Designing a minibinder for an acyl carrier protein

The surface this binder covers, on an acyl carrier protein from Actinomycetes, is a helix and the short loop and helical stretch that follow it. It mixes exposed leucines and a tyrosine with several acidic side chains and some arginines. The binder, 69 residues long, lays its first and third helices across it. All structures and binding changes described here are computed predictions, not laboratory observations.

Target sequence: MTSPHTVEHTVLTVLSQILATTADDLRANPVLANYEWDSYSSLEALAQLESDLGIRFDLRAFNAASTVDDVIALAA

Starting binder sequence: NKINEEIKELIKILVELLLTVESKDDISPEFSYLYKKLKKLASELGDKEEYKRIMKILDSAIKYFDELN

Modelled complex:
Amino acid sequence: MTSPHTVEHTVLTVLSQILATTADDLRANPVLANYEWDSYSSLEALAQLESDLGIRFDLRAFNAASTVDDVIALAA
Amino acid sequence: NKINEEIKELIKILVELLLTVESKDDISPEFSYLYKKLKKLASELGDKEEYKRIMKILDSAIKYFDELN
Repeated sequence: MTSPHTVEHTVLTVLSQILATTADDLRANPVLANYEWDSYSSLEALAQLESDLGIRFDLRAFNAASTVDDVIALAA
Repeated sequence: NKINEEIKELIKILVELLLTVESKDDISPEFSYLYKKLKKLASELGDKEEYKRIMKILDSAIKYFDELN
């Protein structure tokens, strides 16, 4: 059973690892373009989140995400 | 490192192919070429953990390729 808190926690954990930052930094600065967010890192994040959450993203929608909140919303 | 840079660029091209075309018949030779080249480059890194990471990315891309019409 995946709660909203678990989704948010998982997204922050995965993104912080891939973007080499912290969850606190991502909360304060959620615009992904401020980090090394490109097609490569986004596909890596997508693959990890699908595995961790047991979900399947729409590739186009995920690639269009601009903020941490966008990614959380897609995973909900 | 040069191999890592090439891998990143090829993955970006791979994603662009998946996002811009609607039929796997149109891109199947290009996808197959990129997959094989990426696997070879990943093996040439000589880093077991990086190879696993790149192959996880490629396995995800195969899933989306298989979903094309």

Each trial mutates the binder and is compared with the current lead, the best design up to that point.

1. Is the Ile11Leu variant predicted to bind the target worse? Yes, far worse. Ile11, on the binder's first helix, rests against the target's Tyr40, and with leucine there the model finds no convincing arrangement for the complex. Leucine is the same size but branches farther from the backbone, so shape may matter here as well as hydrophobicity.

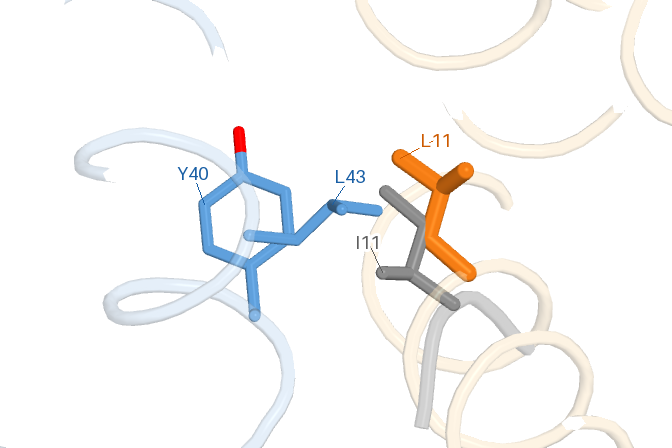
Ile11Leu near the target's Tyr40 and Leu43, with the old side chain in gray, the new one in orange and target residues in blue. These views use one predicted model apiece and draw its polar contacts as dashes; some don't hold up in repeat predictions, and the text doesn't count them.

2. Does Leu19Phe favour binding or disfavour it? The prediction disfavours it strongly. Leu19, further along the first helix, nestles against the target's Leu59, Arg60 and Asn63, and also has a backbone hydrogen bond with Arg60. The phenylalanine variant has no reliable binding mode, perhaps because a rigid ring cannot fit the same space.

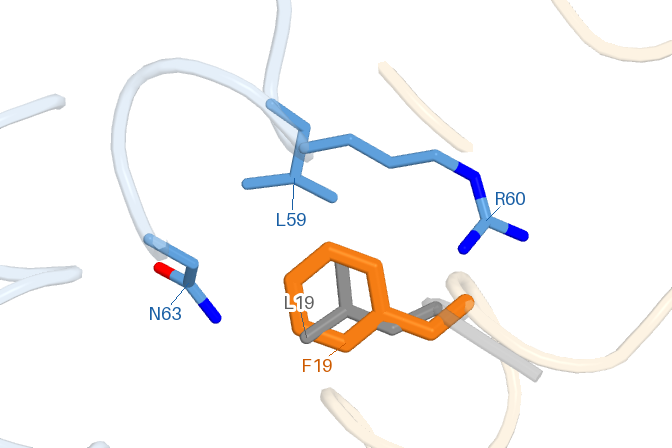
Leu19Phe beside the target's Leu59, Arg60 and Asn63.

3. What is the expected affinity change for the Ile57Lys variant? A large decrease. Ile57, on the third helix, lies against the target's Leu43 and Glu44. Lysine could in principle pair with that glutamate, but the complex can no longer be placed with confidence. Burying a charge next to Leu43 is probably too costly.

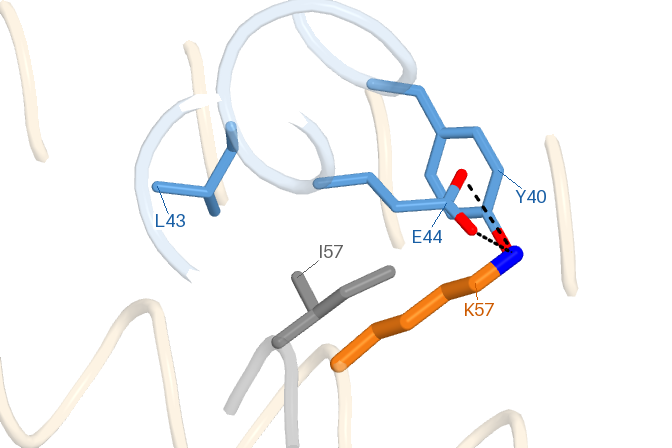
Ile57Lys among the target's Tyr40, Leu43 and Glu44.

4. If we introduce Lys56Arg/Lys63Arg, should we expect the binder to improve? No, expect no meaningful change. On the third helix, position 56 keeps its hydrogen bond to the target's Gln48 and adds contact with Ala47. Position 63 keeps its salt bridge to Glu50, but now brings its positive charge close to the target's Arg56, which the lysine rested against. The binder's Tyr64 also loses its packing against Glu50. Gains and losses may cancel, and the starting design remains the current lead.

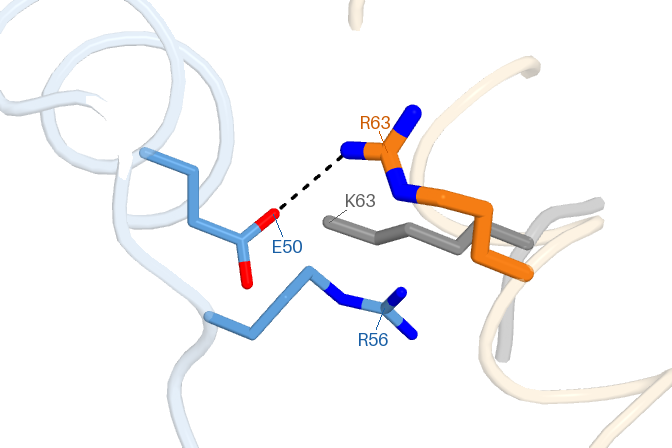
Lys63Arg with the target's Glu50 and Arg56.

5. Is the Leu19Arg variant going to bind worse, according to the model? Yes, much worse. Leucine's contacts with the target's Leu59, Arg60 and Asn63 give way to an uncertain complex. Repulsion from Arg60 could contribute, but uncharged phenylalanine fares badly too, which suggests that the site wants a compact aliphatic side chain.

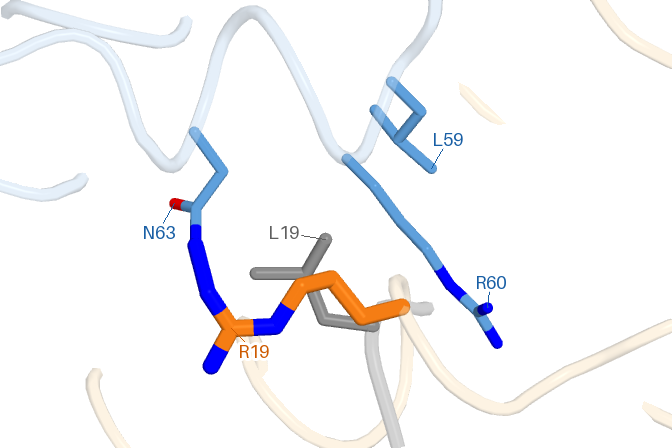
Leu19Arg next to the target's Leu59, Arg60 and Asn63.

6. Does Lys8Arg/Val21Gly favour or disfavour predicted binding? It favours it. On the first helix, Lys8 leans on the target's Tyr40, and arginine keeps that contact while adding a salt bridge to Asp38. Position 21 sits in a loop and makes no lasting contact with the target as either valine or glycine. The salt bridge is a tempting explanation, but the mutations arrive together and neither can take the credit alone. Both enter the current lead.

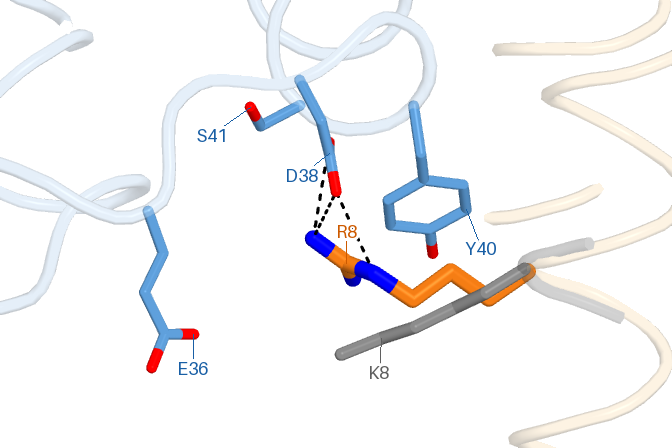
Lys8Arg near the target's Glu36, Asp38, Tyr40 and Ser41.

7. What affinity change should we expect from Lys56Arg alone? A decrease. The binder's Lys56 hydrogen bonds to the target's Gln48, whereas arginine here only grazes Ala47 and Gln48. Losing that bond may be the cost. Arginine kept it in trial 4, alongside other residues at positions 8, 21 and 63, so the effect seems to depend on context.

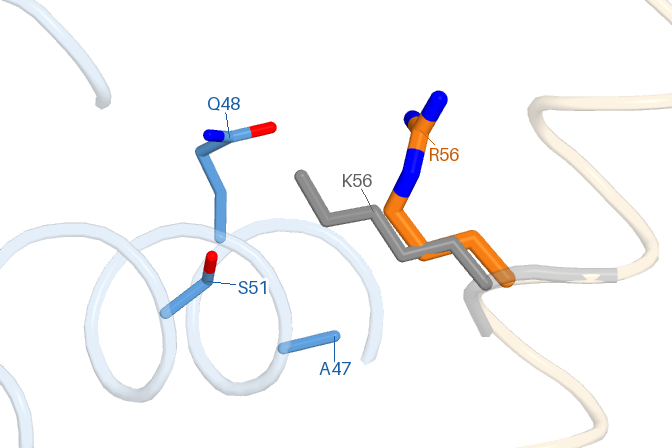
Lys56Arg beside the target's Ala47, Gln48 and Ser51.

8. Should we expect Tyr64Lys to improve the binder? Yes, a large improvement is predicted. Tyr64, late in the third helix, presses against the target's Leu46, Glu50, Phe57 and Leu59, with hydrogen bonds to Glu50 and the backbone of Phe57. Lysine still touches both leucines and keeps the backbone bond, and it forms a salt bridge with Glu50. A slender, flexible chain with a polar tip may suit this partly greasy, partly polar site better than a ring. Lys64 joins the current lead.

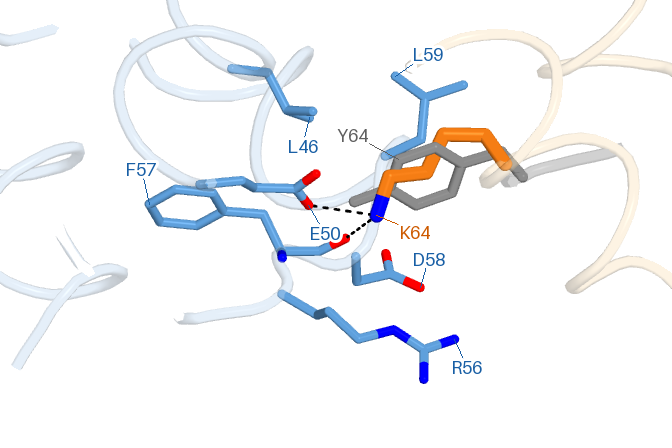
Tyr64Lys among the target's Leu46, Glu50, Arg56, Phe57, Asp58 and Leu59.

9. Is the Arg8Lys/Ile54Leu variant predicted to bind worse? No, about equally. Returning to lysine at position 8 gives up the salt bridge with the target's Asp38 but preserves contact with Tyr40. Position 54, on the third helix, only brushes Tyr40 with either side chain. Unless Leu54 compensates, that salt bridge matters less than trial 6 might suggest. The current lead keeps Arg8 and Ile54.

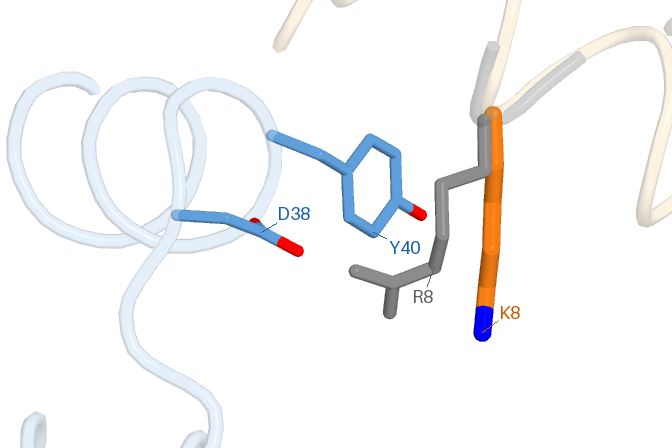
Arg8Lys with the target's Asp38 and Tyr40.

10. Does the model have Ile57Met favouring binding or disfavouring it? Favouring it. In the current lead, Ile57 touches the target's Tyr40, Leu43 and Glu44, and methionine touches the same residues. Elsewhere, the binder's Lys63 comes to rest against the target's Arg56. The contacts alone hardly explain the gain, but methionine may mould itself to the site better than branched isoleucine, without the charge that lysine brought. Met57 is carried forward.

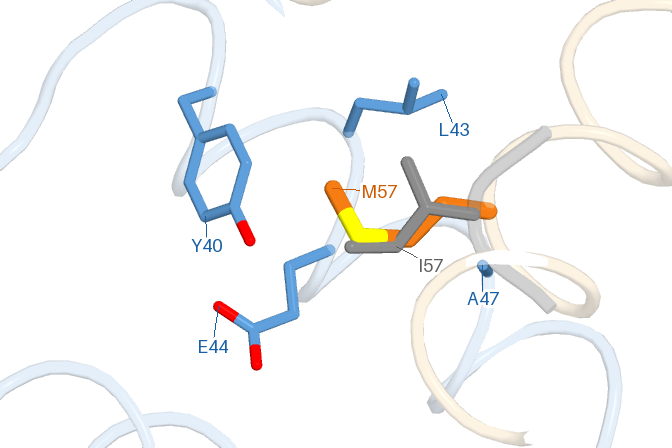
Ile57Met against the target's Tyr40, Leu43, Glu44 and Ala47.

11. What is the expected affinity change for Val15Ala? A decrease. Val15, on the first helix, covers the target's Ser39 and Leu43, and alanine still reaches both. The binder's Glu16 gains packing and a hydrogen bond with Ser39, and its Leu18 gains a backbone hydrogen bond with Arg60, while Arg8 loses its bridge to Asp38. The new contacts apparently cannot make up for a smaller hydrophobic side chain over Leu43.

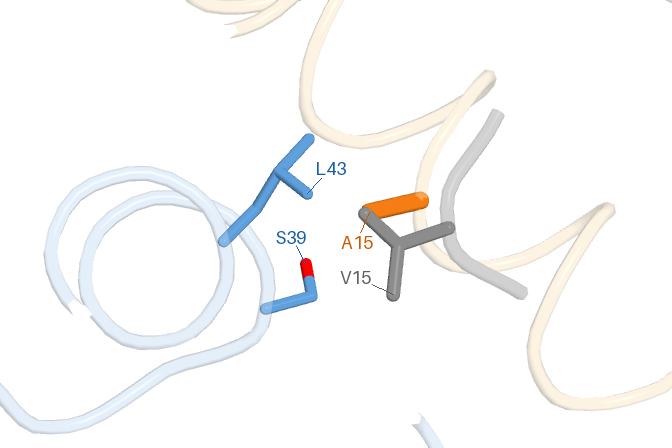
Val15Ala next to the target's Ser39 and Leu43.

12. If we introduce Asn1Ser, should we expect an improvement? No, expect essentially no change. This is the binder's first residue, ahead of the first helix, and neither small polar side chain holds a steady contact with the target. Asn1 stays.

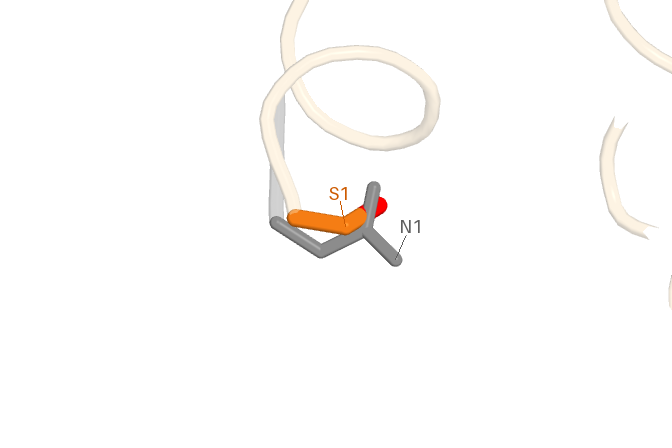
Asn1Ser, with no target residue near enough to be drawn.

13. Is the Leu14Met variant predicted to bind the target worse? No, about the same. Leu14 is on the first helix but has no persistent contact with the target, and methionine just skims the target's Leu43. The binder's Lys63 also slips off the target's Arg56. So marginal a new contact seems to add little, and Leu14 is retained.

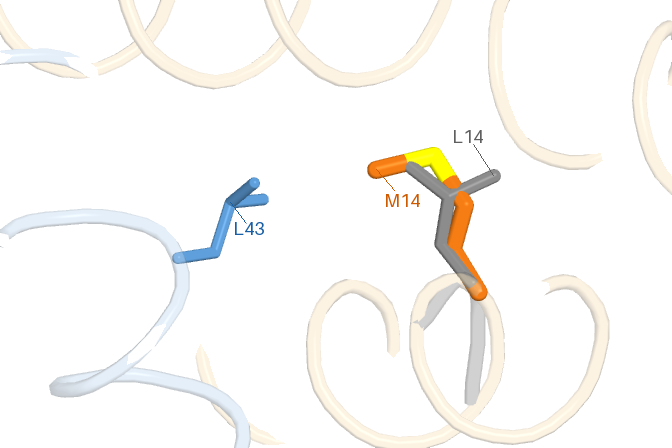
Leu14Met near the target's Leu43.

14. Does Lys63Arg on its own favour predicted binding or disfavour it? Neither, it seems. In the current lead, Lys63 lies against the target's Arg56, with their positive charges close, and no longer bridges to Glu50. Arginine restores that salt bridge but remains next to Arg56. The bridge may be worth little beside a like charge, or with the binder's Lys64 already engaging Glu50. Lys63 stays.

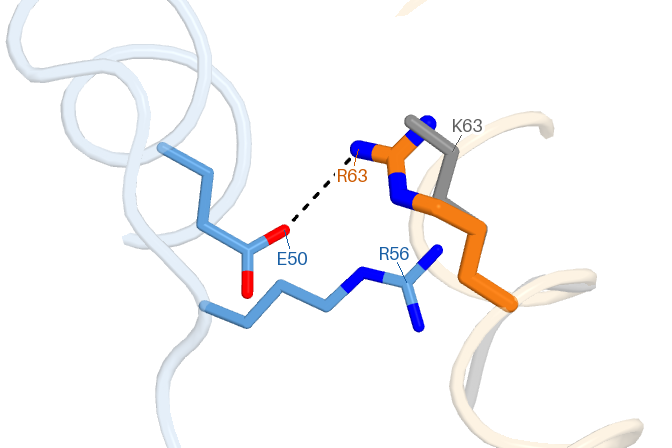
Lys63Arg alongside the target's Glu50 and Arg56.

15. What affinity change is expected for Lys64Gln? None to speak of. Glutamine gives up lysine's salt bridge with the target's Glu50 and its contact with Leu46. It still touches Leu59, and hydrogen bonds to the backbone of both Phe57 and Leu59. The binder's Leu18 also gains a backbone hydrogen bond with Arg60, and its Lys56 meets the target's Ser51. Positive charge therefore looks optional at position 64, and the advantage over tyrosine may lie in a slimmer polar side chain. The current lead keeps Lys64.

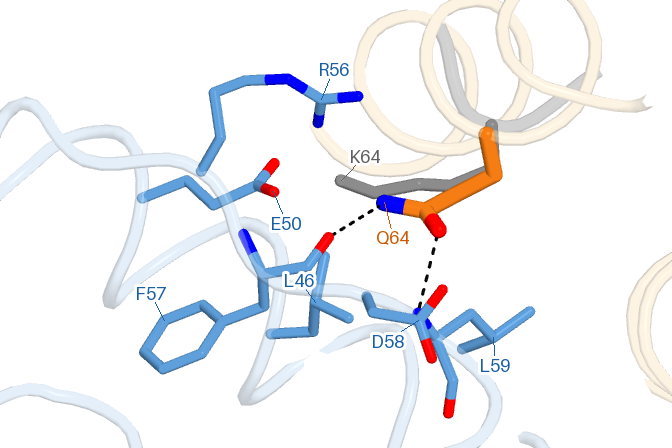
Lys64Gln among the target's Leu46, Glu50, Arg56, Phe57, Asp58 and Leu59.

16. Should we expect the binder to improve with Arg53Leu? No, expect a steep decline. Arg53, on the third helix, hydrogen bonds to the target's Tyr40 and forms a salt bridge with Glu44. Leucine's side chain can do neither, and the modelled binder sits differently, with Leu53 against the target's Leu59, Arg60 and Asn63, the patch that Leu19 otherwise occupies. Arginine's polar contacts probably help set the binder's orientation.

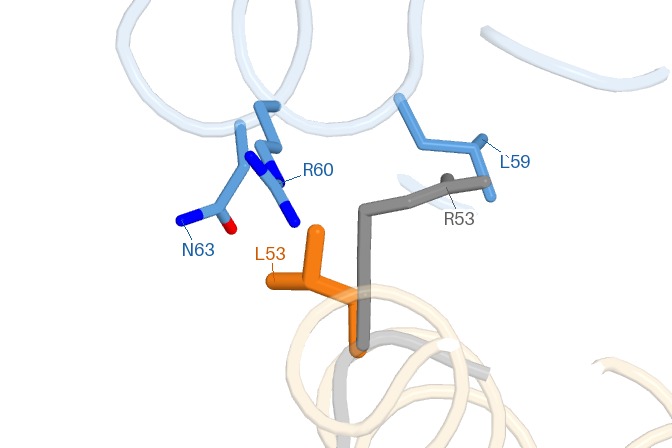
Arg53Leu with the target's Leu59, Arg60 and Asn63, the old binder overlaid on the new pose.

17. Is the Ser60Val variant going to bind worse in the prediction? No, about equally. Serine and valine at this third-helix position both sit against the target's Ala47, while the binder's Lys63 loses its packing against the target's Arg56. There appears to be room for valine but little reward for its extra hydrophobicity, and Ser60 stays.

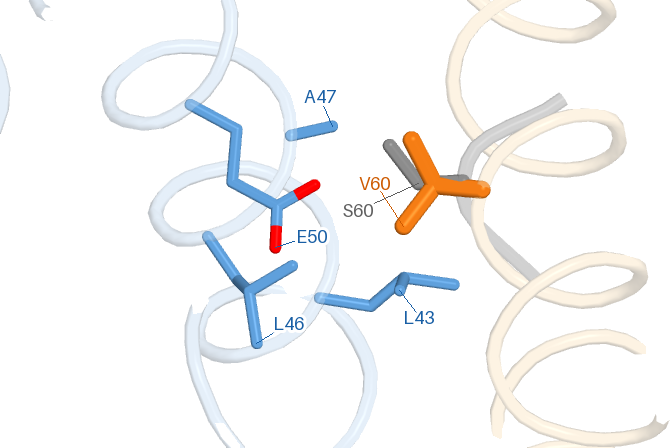
Ser60Val near the target's Leu43, Leu46, Ala47 and Glu50.

The best design overall is the one from trial 10, which carries Lys8Arg/Val21Gly/Ile57Met/Tyr64Lys. It is predicted to bind far better than the starting design, and its interface is modelled with confidence.

Final binder sequence: NKINEEIRELIKILVELLLTGESKDDISPEFSYLYKKLKKLASELGDKEEYKRIMKMLDSAIKKFDELN

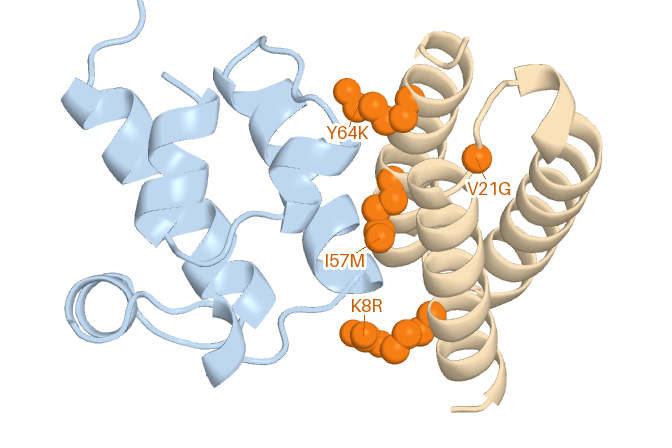
The whole final complex, with the target in pale blue, the binder in pale orange and the side chains that differ from the start as orange spheres.

The predictions favour a well-fitted hydrophobic centre. On the binder's first helix, that means isoleucine at 11 against the target's Tyr40, valine at 15 over Ser39 and Leu43, and leucine at 19 against Leu59, Arg60 and Asn63. On the third helix, methionine is the best of the residues tried at 57, facing Tyr40, Leu43 and Glu44.

Around that centre, they favour arginine at 53 to hold the target's Tyr40 and Glu44, lysine at 56 to reach Gln48, and a slender polar residue at 64, lysine or glutamine, to meet the backbone of Phe57. The binder's Arg8 and Lys12 pair with the target's Asp38, and its Glu67 with the target's Arg56, though none is tested alone. Positions 1, 14, 60 and 63 tolerate the modest changes tried.

The predictions argue against reshaping the side chain at 11, shrinking it at 15, placing a ring or a positive charge at 19, burying lysine at 57, swapping the arginine at 53 for leucine, or keeping tyrosine at 64. On this surface, a good fit appears to count for more than an extra salt bridge.